User: An isoleucine sits among the polar residues of one loop in this L,D-transpeptidase catalytic domain-containing protein from Paraburkholderia. How does a 65-residue minibinder meet that site?

Target: MVWIYKHESHKLYHDDEYITDTGYSGKGEHKDRHSSQYVRDKGPIPVGLYEITAPFPHPKTGRHSMRLNPVAGTSLGGRDGFMIHGDSIKEPGNASNGCIVLHLPYRQQIWNSGDRMLRVEHP

Starting binder: RKLTPEEKEFAISYLEEKLDKIEFQKEAKENAEKDGSYDKDIYGDIDYDAHYIAAKKALLKVLKQ

This is the structural model for those sequences.
């Protein structure tokens, strides 16, 4: 089974099951916008396939941060360092330079599922 | 202004995570200051006490609904 994050709608699915639309990727006018996926530090995580890795405490992004490793064939346009992590203390809604921001119960659900693949899609 | 049960549950959970993150980063900052590993890009400009008070006030308001 696979996790799916959609550009534009920012909906999260687990296979065909809708989970939430409360996440985001990227910032400002570029947030979740497909046409911005290669805008460095502002656009959403690019379309492609990623491996979800084990949660760890990160000094900036907090507990239960999970790195996203691109699978061969996924084009990042020179961008890197994508993760799934929690929101900003100082600037809620503006924590992402391209990482997927999801609330903790959803991050826990992802890891506890045992399914390690994330597909970013548009539409 | 009344939240649905689902919205209330989300708001409580979101605010609880925020409070935990504030406590986590405040403790990490204090430890970094003690051992000389302080990084302004991680910890600078955040008033952890003010954010904690605001988040706690918001949580109590949601719980009273």
């Amino acid at each position: 089974m696979v996790w799916i994050y959609k550009h534009e709608s920012h909906k999260l699915y687990h296979d065909d099951e809708y989970i939430t639309d409360t996440g985001y990727s990227g910032k400002g006018e570029h947030k979740d916008r497909h046409s911005s996926q290669y805008v460095r530090d502002k656009g959403p995580i690019p379309v492609g396939l990623y491996e979800i890795t084990a949660p760890f405490p990160h000094p900036k992004t907090g507990r239960h941060s999970m790195r996203l490793n691109p699978v061969a064939g996924t084009s990042l346009g020179g961008r890197d360092g994508f993760m799934i992590h929690g929101d900003s203390i100082k600037e809620p809604g503006n924590a992402s330079n391209g990482c997927i921001v999801l609330h903790l119960p959803y991050r826990q659900q992802i890891w506890n599922s045992g399914d390690r693949m994330l597909r970013v899609e548009h539409p | 202004r009344k939240l649905t049960p689902e919205e209330k549950e989300f708001a409580i959970s979101y605010l609880e995570e925020k409070l935990d993150k504030i406590e986590f980063q405040k403790e990490a900052k204090e430890n970094a200051e003690k051992d000389g590993s302080y990084d302004k890009d991680i910890y600078g400009d955040i008033d952890y006490d003010a954010h904690y008070i605001a988040a706690k006030k918001a949580l109590l308001k949601v719980l009273k609904q």

Model: Its first helix runs across the target's loops, contacting that isoleucine, Ile89, along with Arg63 and His103. A binder loop and the second helix add further contacts. All structures and binding outcomes here are computed, not measured.

User: What happens with phenylalanine in place of Tyr43 and glutamate in place of Asp45, in the binder's loop?

Model: The pair is predicted to be neutral, so the starting design remains the baseline. Old and new side chains alike only graze the target's Pro59 and Lys90.

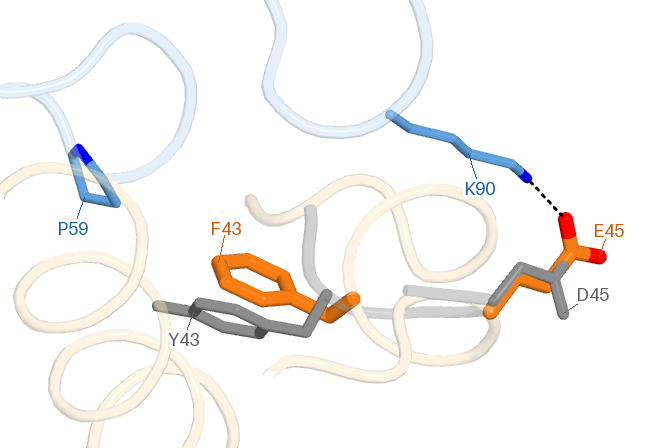
Phe43 and Glu45 near target Pro59 and Lys90, with old side chains gray, new ones orange and target residues blue. These views use one predicted model apiece and draw its polar contacts as dashes; the text counts only contacts that most of the models share.

User: And serine in place of Phe10, valine in place of Tyr14 and leucine in place of Asp41?

Model: This variant scores far below the baseline, with no reliable placement. Phe10 lies against the target's Thr22 and His103, and Tyr14 hydrogen-bonds to its Asp87. Losing both rings probably matters more than changing the peripheral Asp41.

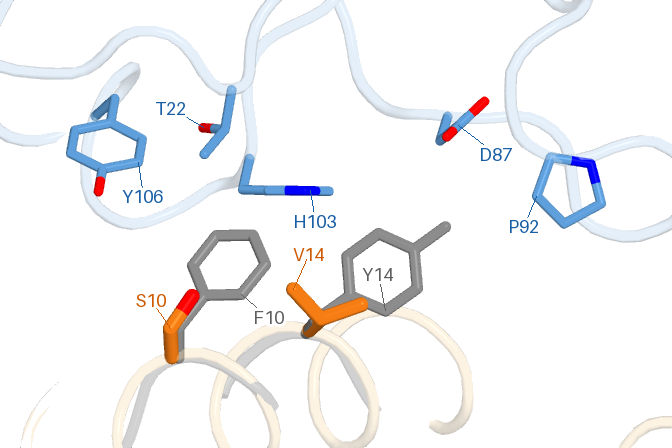
Ser10 and Val14 with target Thr22, Asp87 and His103.

User: Arginine in place of Lys18, on the first helix?

Model: A much stronger binder is expected, and it becomes the baseline. Lysine hardly reaches the target, whereas arginine rests on target Ile89 and hydrogen-bonds to the backbone of Ser88 and Ile89. Its branched guanidinium tip plausibly suits the loop's carbonyls.

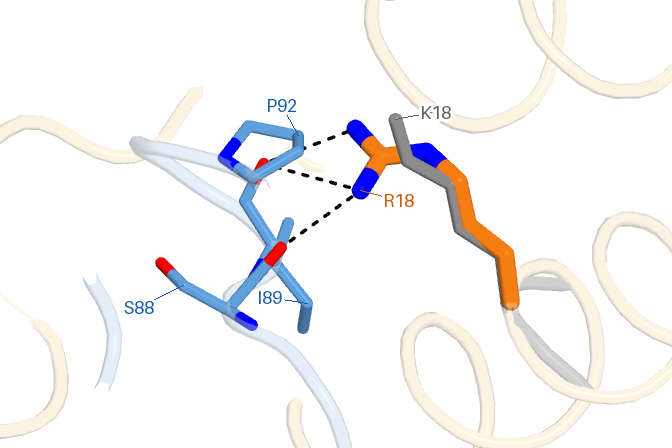
Arg18 with target Ser88, Ile89 and Pro92.

User: Threonine in place of Ser13, arginine in place of Lys21 and aspartate in place of Ile46?

Model: The combination is predicted to be strongly deleterious, and its pose is uncertain. It disturbs Ser13's hydrogen bond to target His103, Lys21's bonds to the target backbone and Ile46's packing on target Lys90. No one mutation can be blamed.

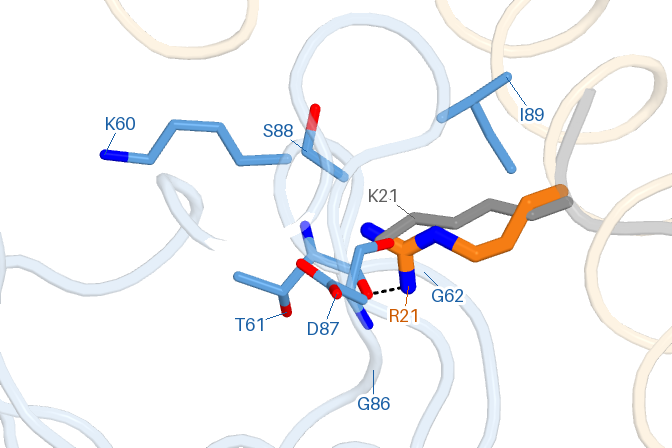
Arg21 with target Thr61, Gly86, Asp87 and Ile89.

User: Alanine in place of Glu6, serine in place of Asp41 and serine in place of His51?

Model: It scores far lower and cannot be placed confidently. Of the three, only His51, on the second helix, has a steady contact, with target Ile89, which serine may be too small to reach.

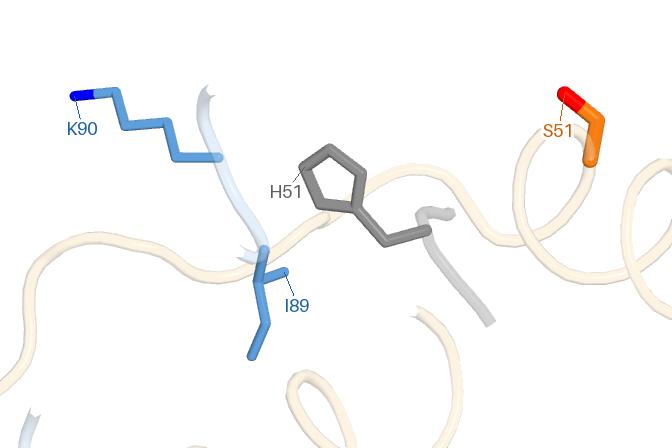
Ser51, overlaid on the baseline pose, with target Ile89 and Lys90.

User: Serine in place of Asp20, with phenylalanine in place of Tyr43?

Model: A weaker binder is expected. Asp20's salt bridge to target Arg63 becomes a hydrogen bond, and the binder's Lys21 and Gln25 each lose a bond to the target backbone. The missing charge is the likelier cause, since Phe43 appeared in a neutral variant.

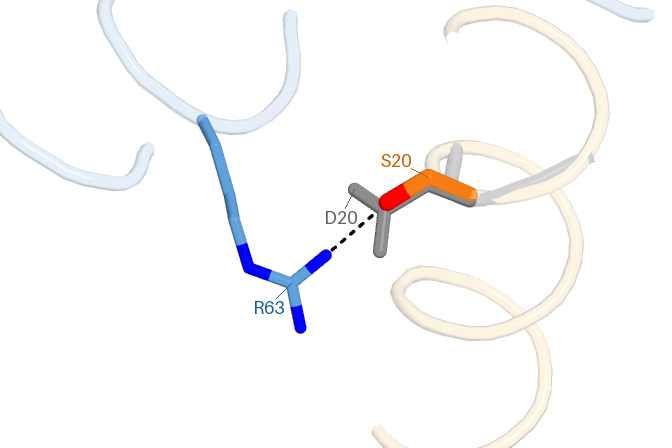
Ser20 with target Arg63.

User: Phenylalanine in place of Lys21, tryptophan in place of Phe24 and phenylalanine in place of His51?

Model: This scores above the baseline and replaces it. Phe21 gives up lysine's hydrogen bonds but packs against the target's Thr61, Gly62 and Ile89. Trp24 keeps the contacts with target Pro57, Gly62 and Arg63, while Phe51 reaches Lys90 as well as Ile89. Broader nonpolar burial probably helps, though the credit is shared.

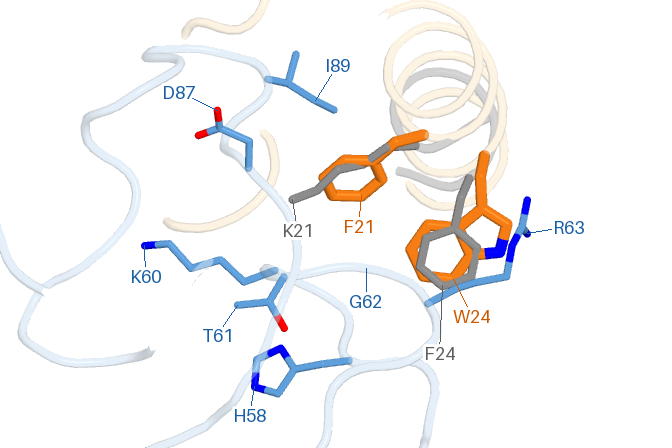
Phe21 and Trp24 with target Thr61, Gly62, Arg63 and Ile89.

User: Lysine in place of Arg18, with asparagine in place of Asp45?

Model: The prediction is strongly deleterious, with no dependable pose. Losing arginine's bonds to the target backbone fits the earlier comparison, though removing a negative charge near target Lys90 may contribute.

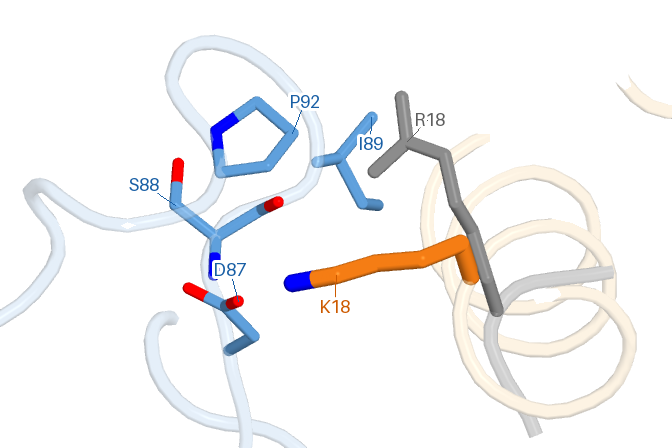
Lys18, overlaid on the baseline pose, with target Ser88 and Ile89.

User: Arginine in place of Phe21?

Model: It scores far below the baseline. Arginine hydrogen-bonds to the backbone of target Lys60 but loses the packing on Thr61, and the binder's Ile42 comes away from Lys60. Its bulky charged tip seems to fit worse than a flat nonpolar ring.

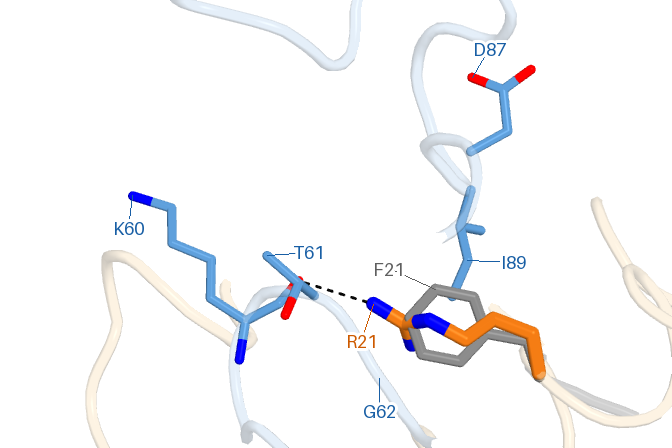
Arg21 with target Lys60, Thr61, Gly62 and Ile89.

User: Tyrosine in place of both Phe21 and Asp45?

Model: A much weaker binder is expected, without a trustworthy pose. The added hydroxyl may crowd Phe21's space between target Thr61 and Ile89, but the loop mutation could also be responsible.

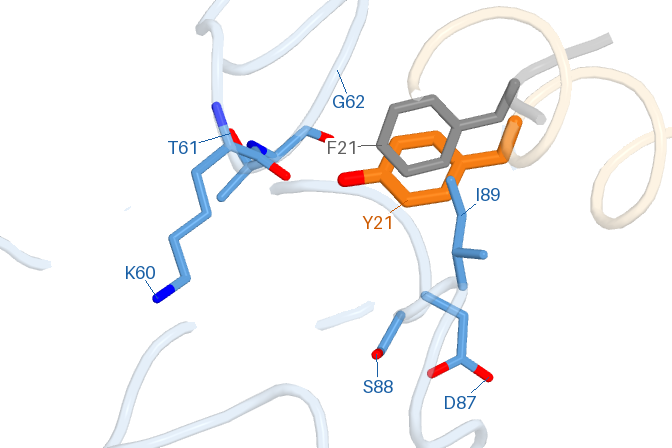
Tyr21, overlaid on the baseline pose, with target Thr61, Gly62 and Ile89.

User: Tyrosine in place of Ile22?

Model: This mutation alone is predicted to be strongly deleterious, leaving the placement unresolved. Ile22 sits against target Ile89, where a long, polar-tipped ring may not fit.

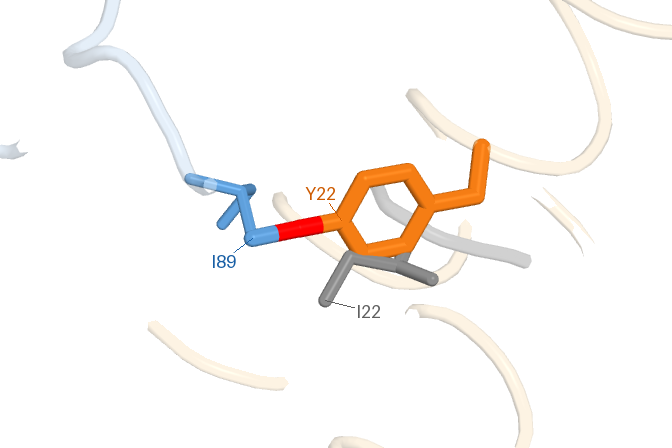
Tyr22 with target Ile89.

User: Arginine in place of Glu17 and proline in place of Tyr43?

Model: The variant scores far lower, and no clear pose emerges. Glu17 hydrogen-bonds to the target's His103 and Leu104 backbone and forms a salt bridge with its Arg107. Reversing the charge probably brings repulsion, while proline may reshape the binder's loop.

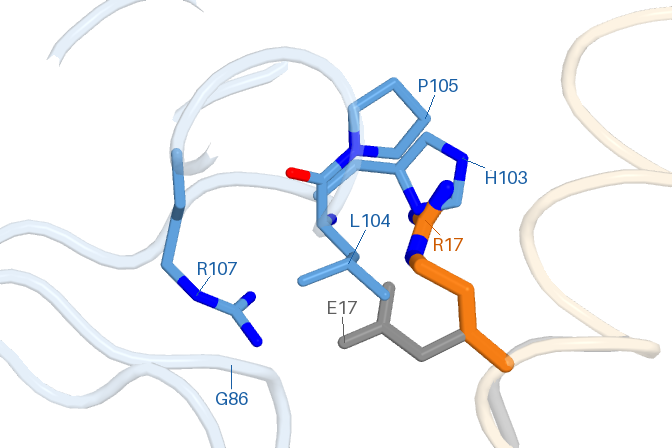
Arg17, overlaid on the baseline pose, with target His103, Leu104 and Arg107.

User: Glutamine in place of Phe10, arginine in place of Tyr14 and aspartate in place of Trp24?

Model: Expect a much weaker binder, with uncertain docking. Three rings that cover the target's His103, Asp87 and Pro57 go at once, and flexible or short polar side chains probably cannot replace that packing.

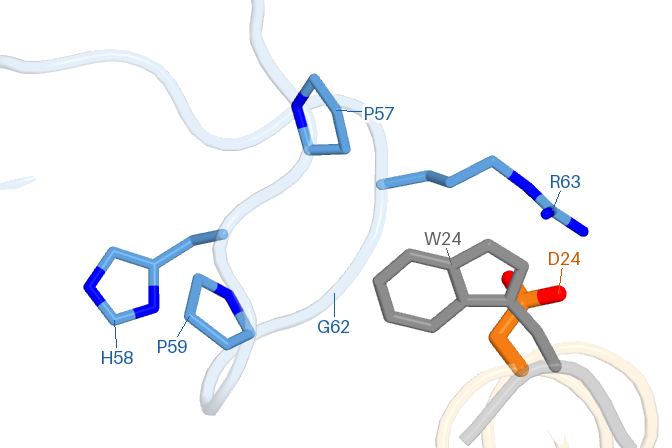
Asp24, overlaid on the baseline pose, with target Pro57, Gly62 and Arg63.

User: Glutamate in place of Asp45, on its own?

Model: It scores far below the baseline and has no reliable pose. Asp45 only brushes target Lys90, and this mutation was part of a neutral pair in the starting design. The contacts don't explain the drop.

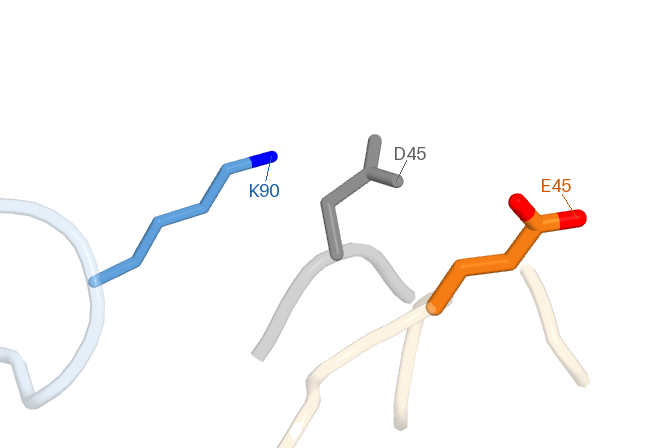
Glu45 with target Lys90.

User: Leucine in place of Ala28 and glutamate in place of Ala54?

Model: The pair is predicted to be beneficial and becomes the baseline. Neither alanine has a steady target contact, but Leu28 extends the first helix's nonpolar face onto target Pro59. The binder's Trp24 also gains contact with target His58, and Asp45 forms a salt bridge with target Lys90. Glu54, on the second helix, makes no lasting contact, though an indirect contribution remains possible.

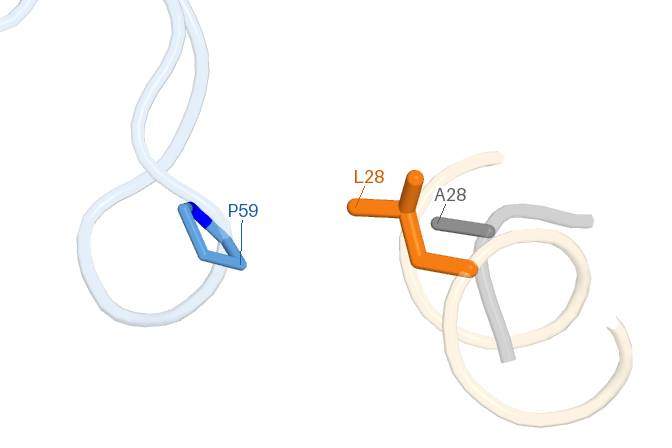
Leu28 with target Pro59.

User: Isoleucine in place of Leu28 and glutamine in place of Asp45?

Model: This scores below the baseline. Isoleucine, which branches nearer the backbone, loses steady contact with target Pro59, and glutamine offers target Lys90 a hydrogen bond instead of a salt bridge. Either could account for the decline.

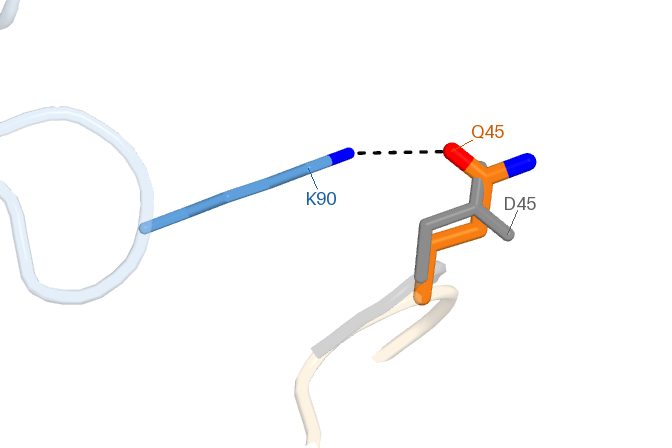
Gln45 with target Lys90.

User: Threonine in place of Gly44 and tyrosine in place of Ile46?

Model: A much weaker binder is expected, with its position in doubt. Gly44 scarcely meets the target but may allow the loop's bend, while Ile46 leans on target Lys90. Bulkier residues could disrupt both roles.

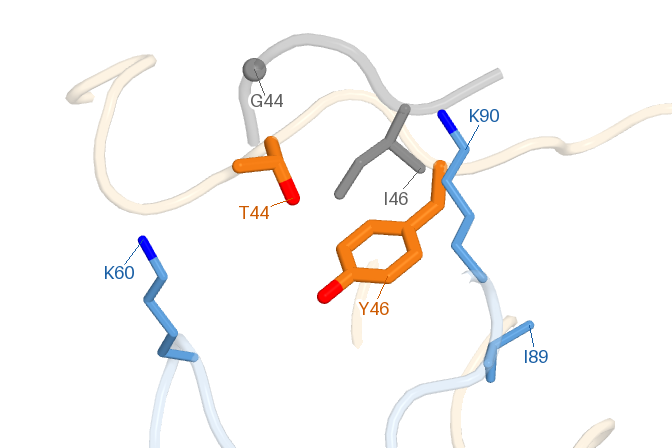
Thr44 and Tyr46 with target Lys60, Ile89 and Lys90.

User: Lysine in place of Tyr14?

Model: The mutation is predicted to be strongly deleterious, with no convincing pose. Tyr14 both packs against and hydrogen-bonds to target Asp87. Lysine could pair with that acid, so the result suggests that the ring's shape matters more than opposite charge.

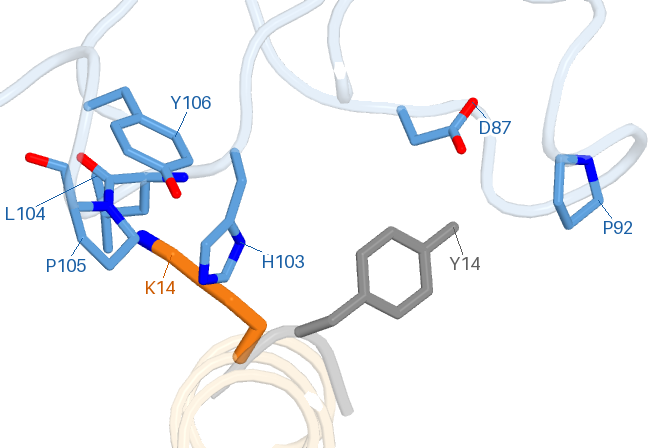
Lys14, overlaid on the baseline pose, with target Asp87 and His103.

User: Glutamate in place of Ser13, aspartate in place of Glu17 and alanine in place of Arg18?

Model: It scores far lower and lacks a settled pose. Glutamate may crowd target His103, aspartate may fall short of target Arg107, and alanine cannot make Arg18's hydrogen bonds. These effects cannot be separated.

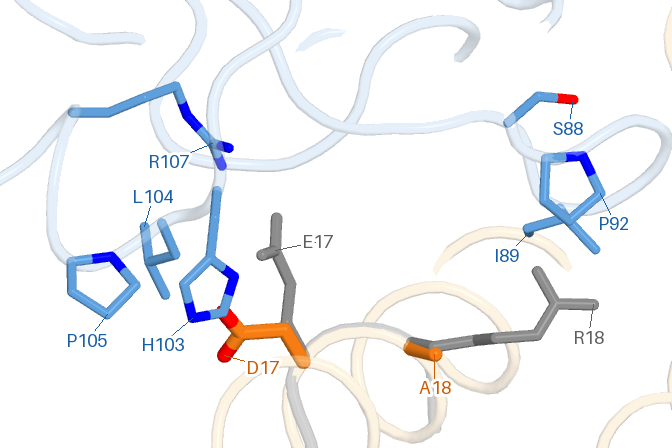
Asp17 and Ala18, overlaid on the baseline pose, with target Ser88, Ile89, His103 and Arg107.

User: Which design is best overall?

Model: The one carrying Arg18, Phe21, Trp24, Leu28, Phe51 and Glu54. It scores far above the start, with a confidently predicted interface.

Final binder: RKLTPEEKEFAISYLEERLDFIEWQKELKENAEKDGSYDKDIYGDIDYDAFYIEAKKALLKVLKQ

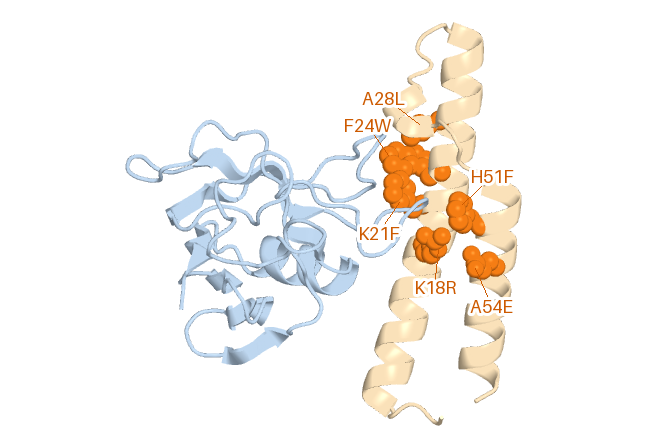
The final complex, with the target pale blue, the binder pale orange and side chains that differ from the start as orange spheres.

User: What does this target want from a binder?

Model: The predictions favor surrounding target Ile89 with the binder's nonpolar Phe21, Ile22 and Phe51, while Arg18 bonds to that loop's backbone. They also favor covering the target's Pro57 to Arg63 stretch with Trp24 and Leu28, and keeping Phe10, Ser13 and Tyr14 against target His103 and Asp87. The acids Glu17, Asp20 and Asp45 pair with the target's Arg107, Arg63 and Lys90, respectively.

Single mutations argue against lysine at binder positions 14 and 18, arginine at 21, tyrosine at 22 and, in a later baseline, glutamate at 45. Less directly, the predictions discourage removing the aromatic rings, neutralizing or reversing those acids, and adding bulk at Gly44 and Ile46.